Target, tail fibers protein: MKEFPWNYCANDPDWVTDSNDNIAVARVTRYNMDAEAQHANAKLIAASPALLSALQQLLEIYDDNSGKVWTTSSKRRALDNARAAVNKALGETK

Starting design, a 67-residue minibinder: DNAFSEKEKEEIVAMIKLALKNFEIISAGIFKDKKGEDYLELILFEKKNPKSFLIIEFFKEGKKLNQ

Predicted structure:
Amino acid sequence: MKEFPWNYCANDPDWVTDSNDNIAVARVTRYNMDAEAQHANAKLIAASPALLSALQQLLEIYDDNSGKVWTTSSKRRALDNARAAVNKALGETK
Amino acid sequence: DNAFSEKEKEEIVAMIKLALKNFEIISAGIFKDKKGEDYLELILFEKKNPKSFLIIEFFKEGKKLNQ
Repeated sequence: MKEFPWNYCANDPDWVTDSNDNIAVARVTRYNMDAEAQHANAKLIAASPALLSALQQLLEIYDDNSGKVWTTSSKRRALDNARAAVNKALGETK
Repeated sequence: DNAFSEKEKEEIVAMIKLALKNFEIISAGIFKDKKGEDYLELILFEKKNPKSFLIIEFFKEGKKLNQ
């Protein structure tokens, strides 16, 4: 069982860990690319659950045909989550 | 039962497609390790440089890091 959110392992960039940084969720093996590219890919992989969740939340709000009234705070929270997911994907936050 | 479900595989594939959009997933399979535990293996090629590729192995139960 994998547990969200996932993290980038600072000591070994070939590993993606669970939310507590004690269990490896995934191992990433690279071929014909440098270590800097591998670090970038590992950060993207670690952020992938947050990216998908943020996108799904935005689609729920803005591609909604149910007639539900979405509050300003719900829209702001979805945008804040998307910004956080992008920042994590770029390695600017953990 | 600790087997990967098709829904879990589809979710992981969706997350990786979104996050690694510069790569194409060419293989996604569920295999068993020596202990009989499932892992999901993705093989991806970089679209602009197909000789550059990744293998990502996802572990159903996880693996301890402090060895």

The site has two parts. The binder's third strand pairs through backbone hydrogen bonds with the target strand running from Ala24 to Tyr31, while its first helix lies against a largely nonpolar helical surface that includes target Leu44, Ile45, Leu51 and Leu52. All structures and effects on binding here are computed, not measured, and reflect how a model judges the interface. Each design is compared with the baseline, the best design so far.

## Design 1: positions 53 and 61

Does the binder gain or lose affinity with histidine in place of Phe53 and serine in place of Glu61?

Neither: predicted affinity is about the same, and the baseline stays. Histidine keeps the backbone hydrogen bond and packing with target Tyr31, suggesting that another flat ring can serve here. Loop position 61 only grazes target Ile23 either way.

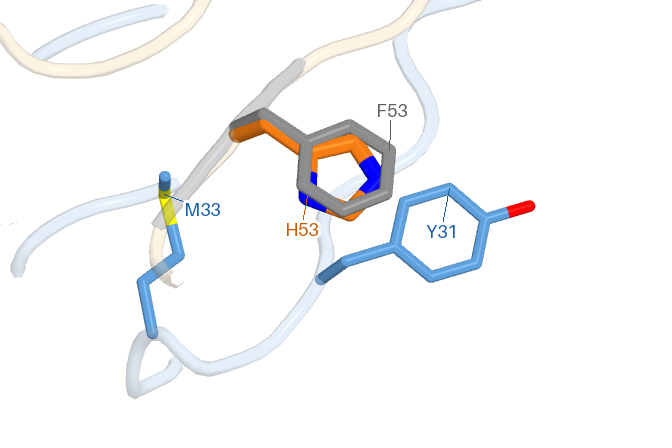
Histidine in place of Phe53 near target Tyr31 and Met33, with the old side chain gray, the new one orange and target residues blue. Each close-up shows one of several predicted models, with close polar atoms joined by dashes; some don't hold up in repeat predictions, and the text doesn't count them.

## Design 2: positions 15 and 20

Would serine in place of Met15 and arginine in place of Leu20 make binding weaker or stronger?

Much weaker, the prediction says, so neither is kept. Met15 rests against target Phe4, Trp6, Ser48, Pro49 and Leu52, and Leu20 against target Asn41, Leu44 and Ile45. The altered binder cannot be placed reliably. Polar and charged groups probably suit these greasy surfaces poorly.

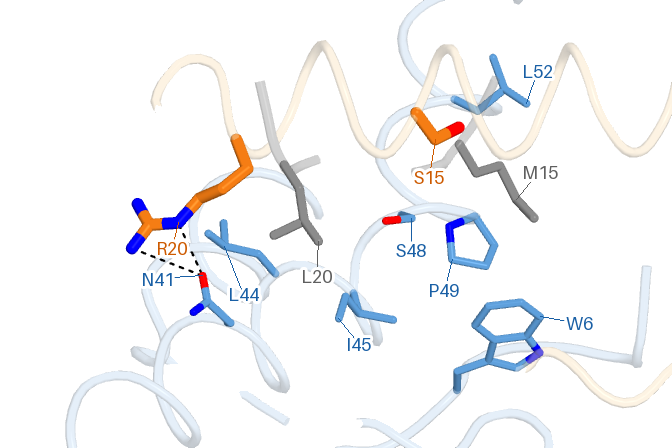
Serine in place of Met15 and arginine in place of Leu20, with target Trp6, Leu44, Ile45 and Leu52.

## Design 3: positions 20 and 54

Should you prioritize a binder with aspartate in place of Leu20 and histidine in place of Leu54?

No, predicted binding falls sharply. Leu54, on the pairing strand, ordinarily touches target Arg30, Met33 and Asn41, near Leu20's patch. No trustworthy bound arrangement emerges without the two leucines, plausibly because burying more polar side chains is costly.

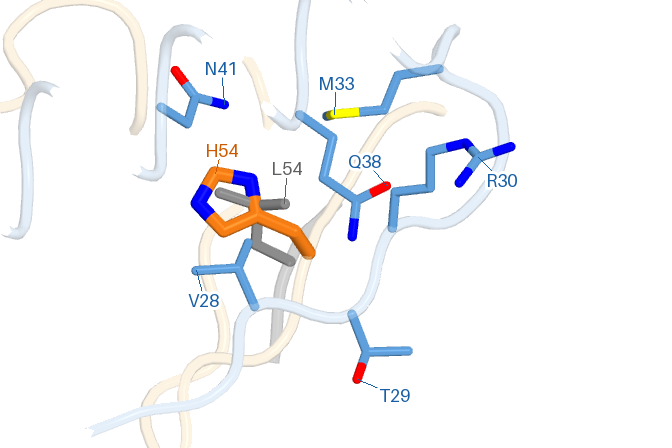
Histidine in place of Leu54, with target Arg30, Met33 and Asn41.

## Design 4: positions 7 and 66

What is the net effect of alanine in place of Lys7 and histidine in place of Asn66?

A net gain in predicted binding, and both replacements enter the baseline. Neither position holds a steady contact before or after. Elsewhere, Met15 loses target Phe4 and Leu20 loses target Asn41, so the contacts do not explain the gain.

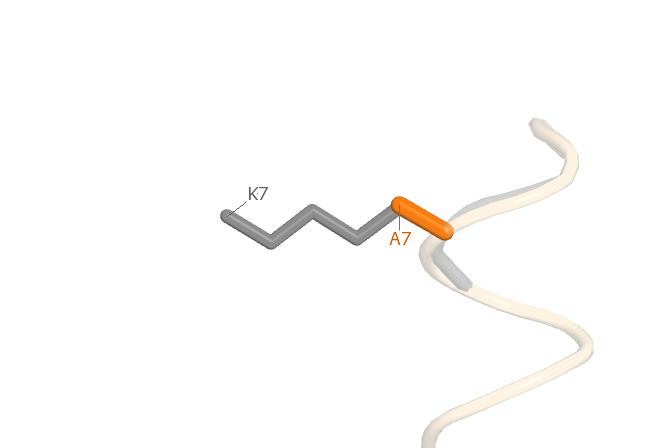
Alanine in place of Lys7, with no target residue near enough to draw.

## Design 5: positions 11 and 59

Do glycine in place of Glu11 and tyrosine in place of Phe59 favour or disfavour binding?

They disfavour it in the prediction and are dropped. Tyrosine keeps the backbone bond to target Val25 but gives up phenylalanine's packing against target Ala24 and Val25. Glycine loses a faint touch on target Leu52 and may also loosen the binder's helix.

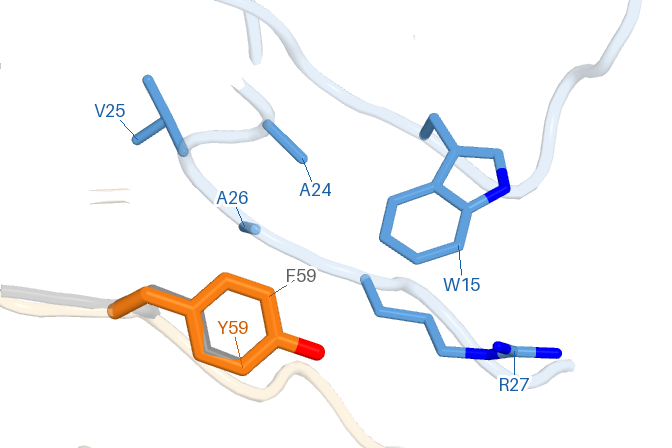
Tyrosine in place of Phe59, with target Trp15, Ala24, Val25 and Arg27.

## Design 6: positions 55 and 58

Is affinity gained or lost with valine in place of Ile55 and tyrosine in place of Phe58?

Predicted affinity drops, and the baseline stands. Position 55 still bonds to target Thr29 and touches Tyr31, while position 58 still meets target Trp6 and Ala26. These contacts leave the loss unexplained, though a shorter side chain or a partly buried hydroxyl could contribute.

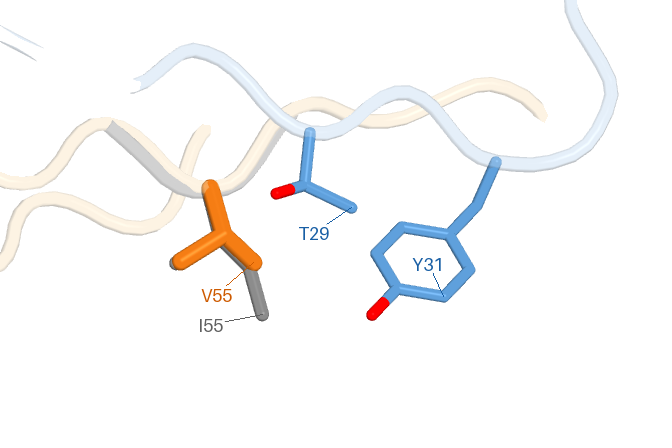
Valine in place of Ile55, with target Thr29 and Tyr31.

## Design 7: positions 18 and 54

Would a design with valine in place of Leu18 and phenylalanine in place of Leu54 bind more weakly or more strongly?

Far more weakly, as modelled, so it is set aside. Leu18 spans target Leu51, Leu52 and Leu55, whereas valine reaches only Leu55. Phenylalanine keeps leucine's partners and adds target Val28, which binder Ile56 loses. Shortened reach, crowding or both may be responsible.

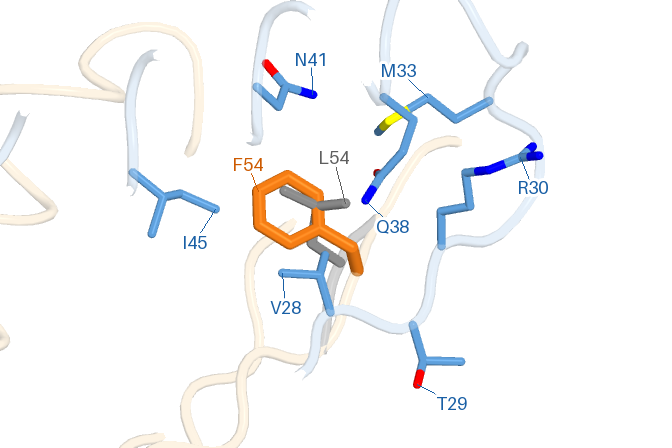
Phenylalanine in place of Leu54, with target Val28, Arg30, Met33 and Asn41.

## Design 8: positions 53 and 54

Does a design with tryptophan in place of Phe53 and aspartate in place of Leu54 deserve priority?

No, expected binding falls steeply. The original residues cover target Tyr31, Arg30, Met33 and Asn41, but the new complex is too uncertain to read. A charge beside target Met33 is a plausible cause, although the larger ring may share the blame.

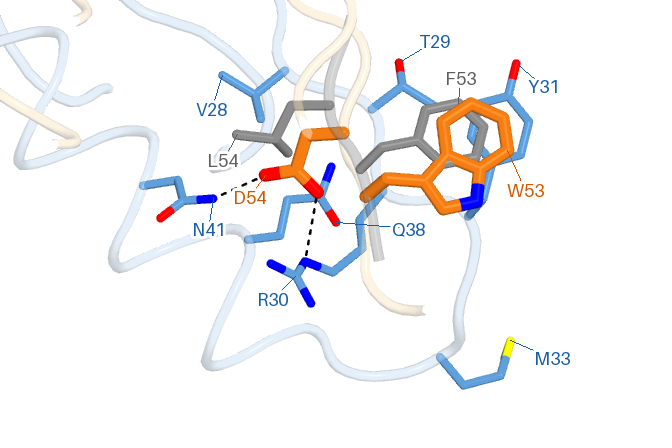
Tryptophan in place of Phe53 and aspartate in place of Leu54, with target Arg30, Tyr31 and Met33.

## Design 9: positions 16 and 18

How does binding change overall with methionine in place of Ile16 and isoleucine in place of Leu18?

Predicted binding improves, and this design becomes the baseline. Position 16 still meets target Ile45, and position 18 still spans target Leu51, Leu52 and Leu55. Binder Phe23 loses target Asn41. The reshaped nonpolar side chains may fit the same surface better, but neither can be credited alone.

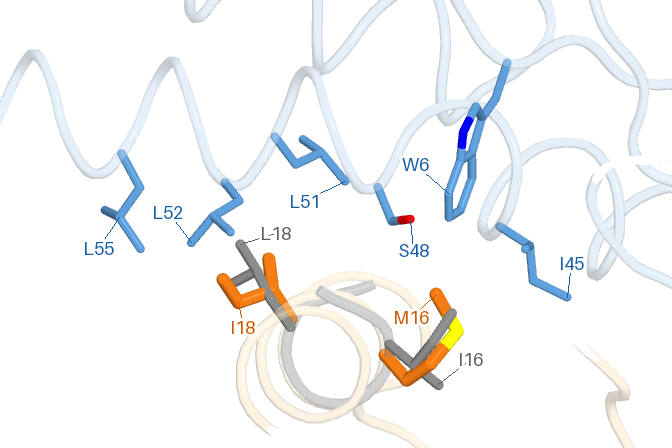
Methionine in place of Ile16 and isoleucine in place of Leu18, with target Ile45, Leu51, Leu52 and Leu55.

## Design 10: positions 55 and 56

Is binding favoured or disfavoured by alanine in place of Ile55 and valine in place of Ile56?

It is predicted to be disfavoured, so both isoleucines stay. Alanine retains the backbone bond to target Thr29 but no longer reaches Tyr31. Valine keeps target Ile45 and loses Val28. New contacts elsewhere, with target Met1 and Asn41, apparently cannot offset the thinner packing.

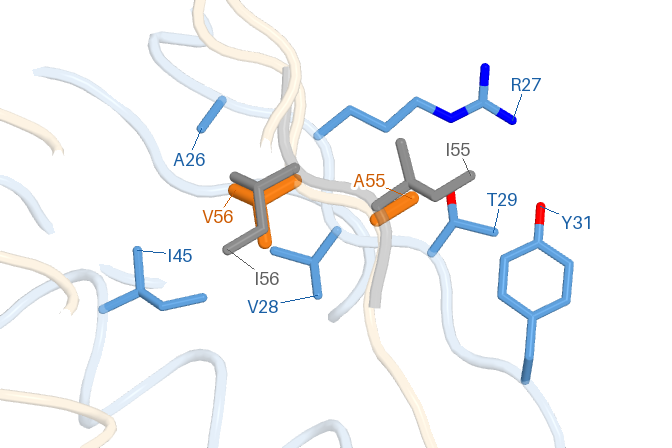
Alanine in place of Ile55 and valine in place of Ile56, with target Val28, Tyr31 and Ile45.

## Design 11: positions 15 and 63

Does affinity rise or fall with isoleucine in place of both Met15 and Lys63?

Computed affinity falls a long way, and the baseline holds. Position 63 keeps its backbone bond to target Ala24. Position 15 picks up target Met1 but loses Trp6 and Pro49, while binder Ile18 loses target Leu51 and Leu52. A branched side chain at 15 may seat the helix less well than flexible methionine.

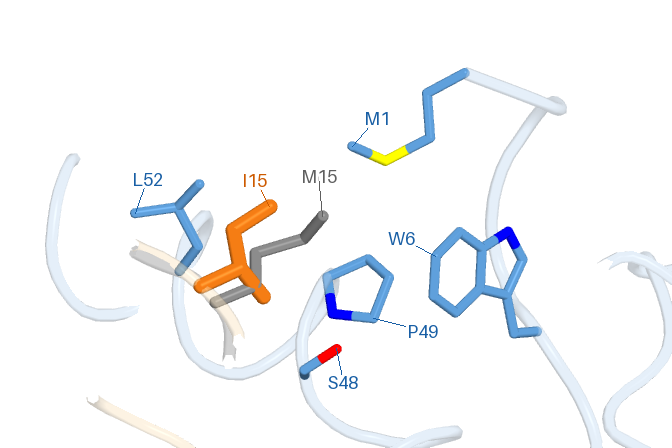
Isoleucine in place of Met15, with target Met1, Trp6, Pro49 and Leu52.

## Design 12: positions 16 and 52

Would tyrosine in place of Met16 and leucine in place of Ser52 weaken or strengthen binding?

They are expected to weaken it greatly and are discarded. Met16 lies against target Ile45, and Ser52 hydrogen-bonds to the backbone of target Asn32. The new design has no dependable placement. Leucine lacks serine's hydroxyl, and tyrosine may be too bulky for its space.

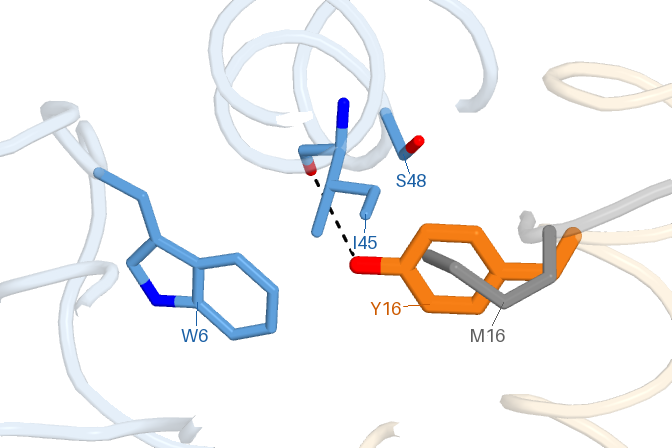
Tyrosine in place of Met16, with target Trp6, Ile45 and Ser48.

## Design 13: positions 54 and 64

Is there reason to prioritize isoleucine in place of Leu54 and arginine in place of Lys64?

Not particularly: predicted binding is about level, and the baseline remains. Isoleucine keeps target Arg30 and Met33 and trades Asn41 for Val28, suggesting that a similar-sized aliphatic residue fits. Either basic residue at 64 merely brushes target Asn22 and Ile23.

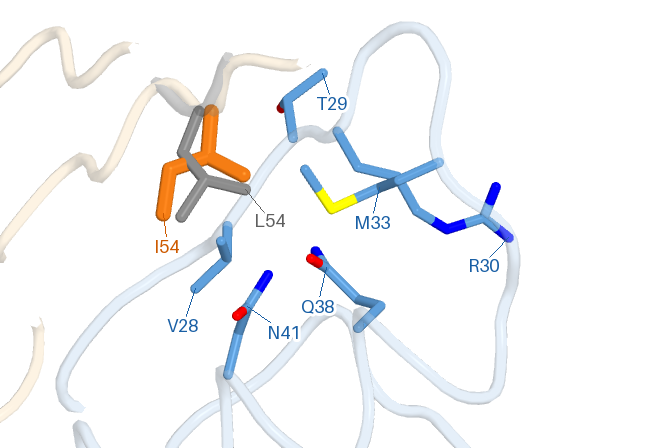
Isoleucine in place of Leu54, with target Val28, Arg30 and Met33.

## Design 14: positions 53 and 57

What is the net result of tyrosine in place of Phe53 and tryptophan in place of Glu57?

A net loss in modelled binding, so neither carries forward. Tyrosine preserves the contacts with target Tyr31. Tryptophan keeps the backbone bond to target Arg27 but cannot form glutamate's salt bridge with it, which seems the likelier cost.

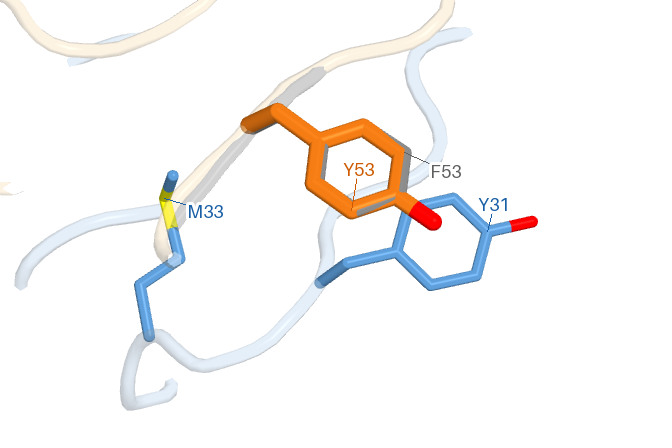
Tyrosine in place of Phe53, with target Tyr31 and Met33.

## Design 15: positions 57 and 66

Do proline in place of Glu57 and glutamine in place of His66 help or hinder binding?

They hinder predicted binding severely, leaving the baseline unchanged. The salt bridge to target Arg27 disappears, although a backbone bond persists, and binder Ile56 loses target Ile45. Proline lacks an amide hydrogen and may distort the strand. Glutamine also gives up histidine's light touch on target Asp21 and Asn22.

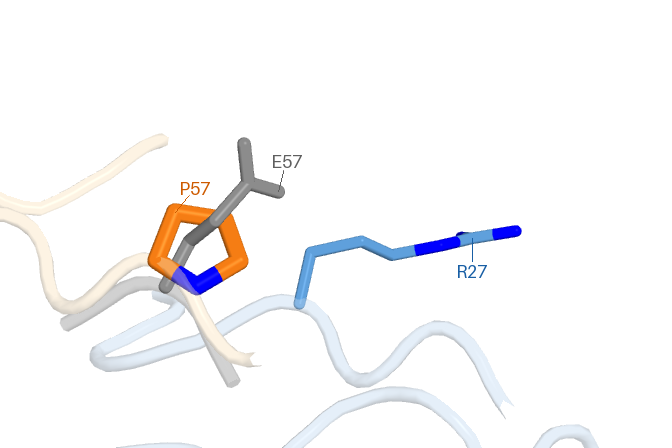
Proline in place of Glu57, with target Arg27.

## Design 16: positions 56 and 59

Does the binder gain or lose affinity with leucine in place of Ile56 and asparagine in place of Phe59?

It loses a great deal of predicted affinity, and neither replacement is kept. Leucine still meets target Val28 and Ile45. Asparagine holds the backbone bond to target Val25 but loses all the ring's packing along target Ala24 to Arg27, probably the larger penalty.

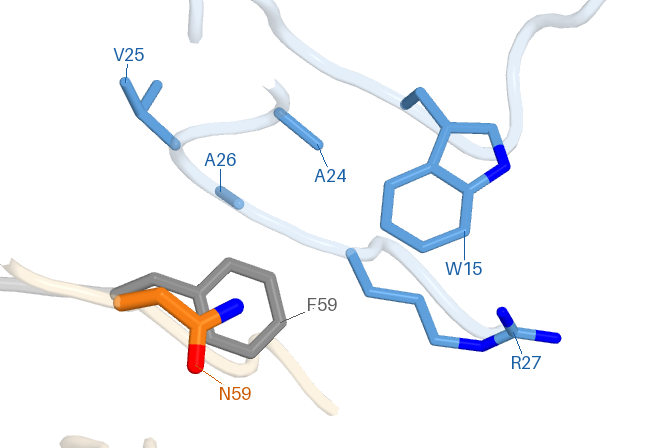
Asparagine in place of Phe59, with target Trp15 and Ala24 to Arg27.

## What this target wants

The best design overall is design 9: DNAFSEAEKEEIVAMMKIALKNFEIISAGIFKDKKGEDYLELILFEKKNPKSFLIIEFFKEGKKLHQ

It differs from the start by Ala7, Met16, Ile18 and His66, and its interface is predicted with confidence.

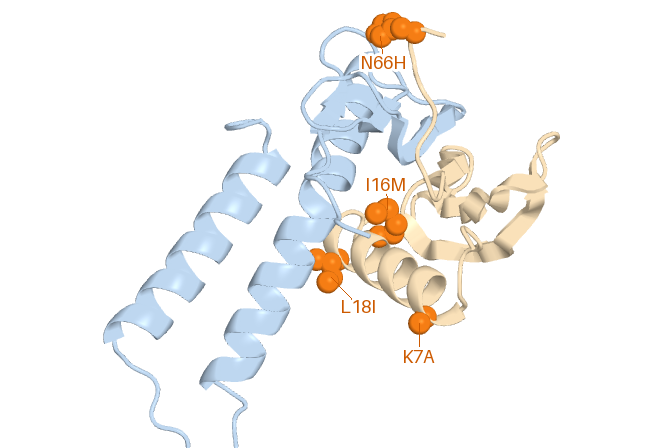
The whole final complex, with the target pale blue, the binder pale orange and side chains that differ from the start as orange spheres.

The predictions favour a regular binder strand whose positions 53, 55, 57 and 59 pair with target Tyr31, Thr29, Arg27 and Val25. Side chains appear to matter even when those bonds survive. The preferred set is phenylalanine or histidine at 53, leucine or isoleucine at 54, isoleucine at 55 and 56, glutamate at 57 opposite target Arg27, and phenylalanine at 58 and 59. Binder Ser52 adds a hydrogen bond just before the strand.

On the binder's helix and adjoining loop, they favour nonpolar side chains with enough reach: Met15 against target Trp6 and Pro49, Met16 against target Ile45, Ile18 across the target's leucines, and Leu20 over target Leu44 and Ile45.

They argue against polar or charged residues at binder positions 15, 20 and 54, branching at 15, large rings at 16 and 54, smaller side chains at 18, 55, 56 and 59, tyrosine at 58 or 59, and loss of the acid at 57. Because the replacements come in pairs, each single-position preference remains an inference.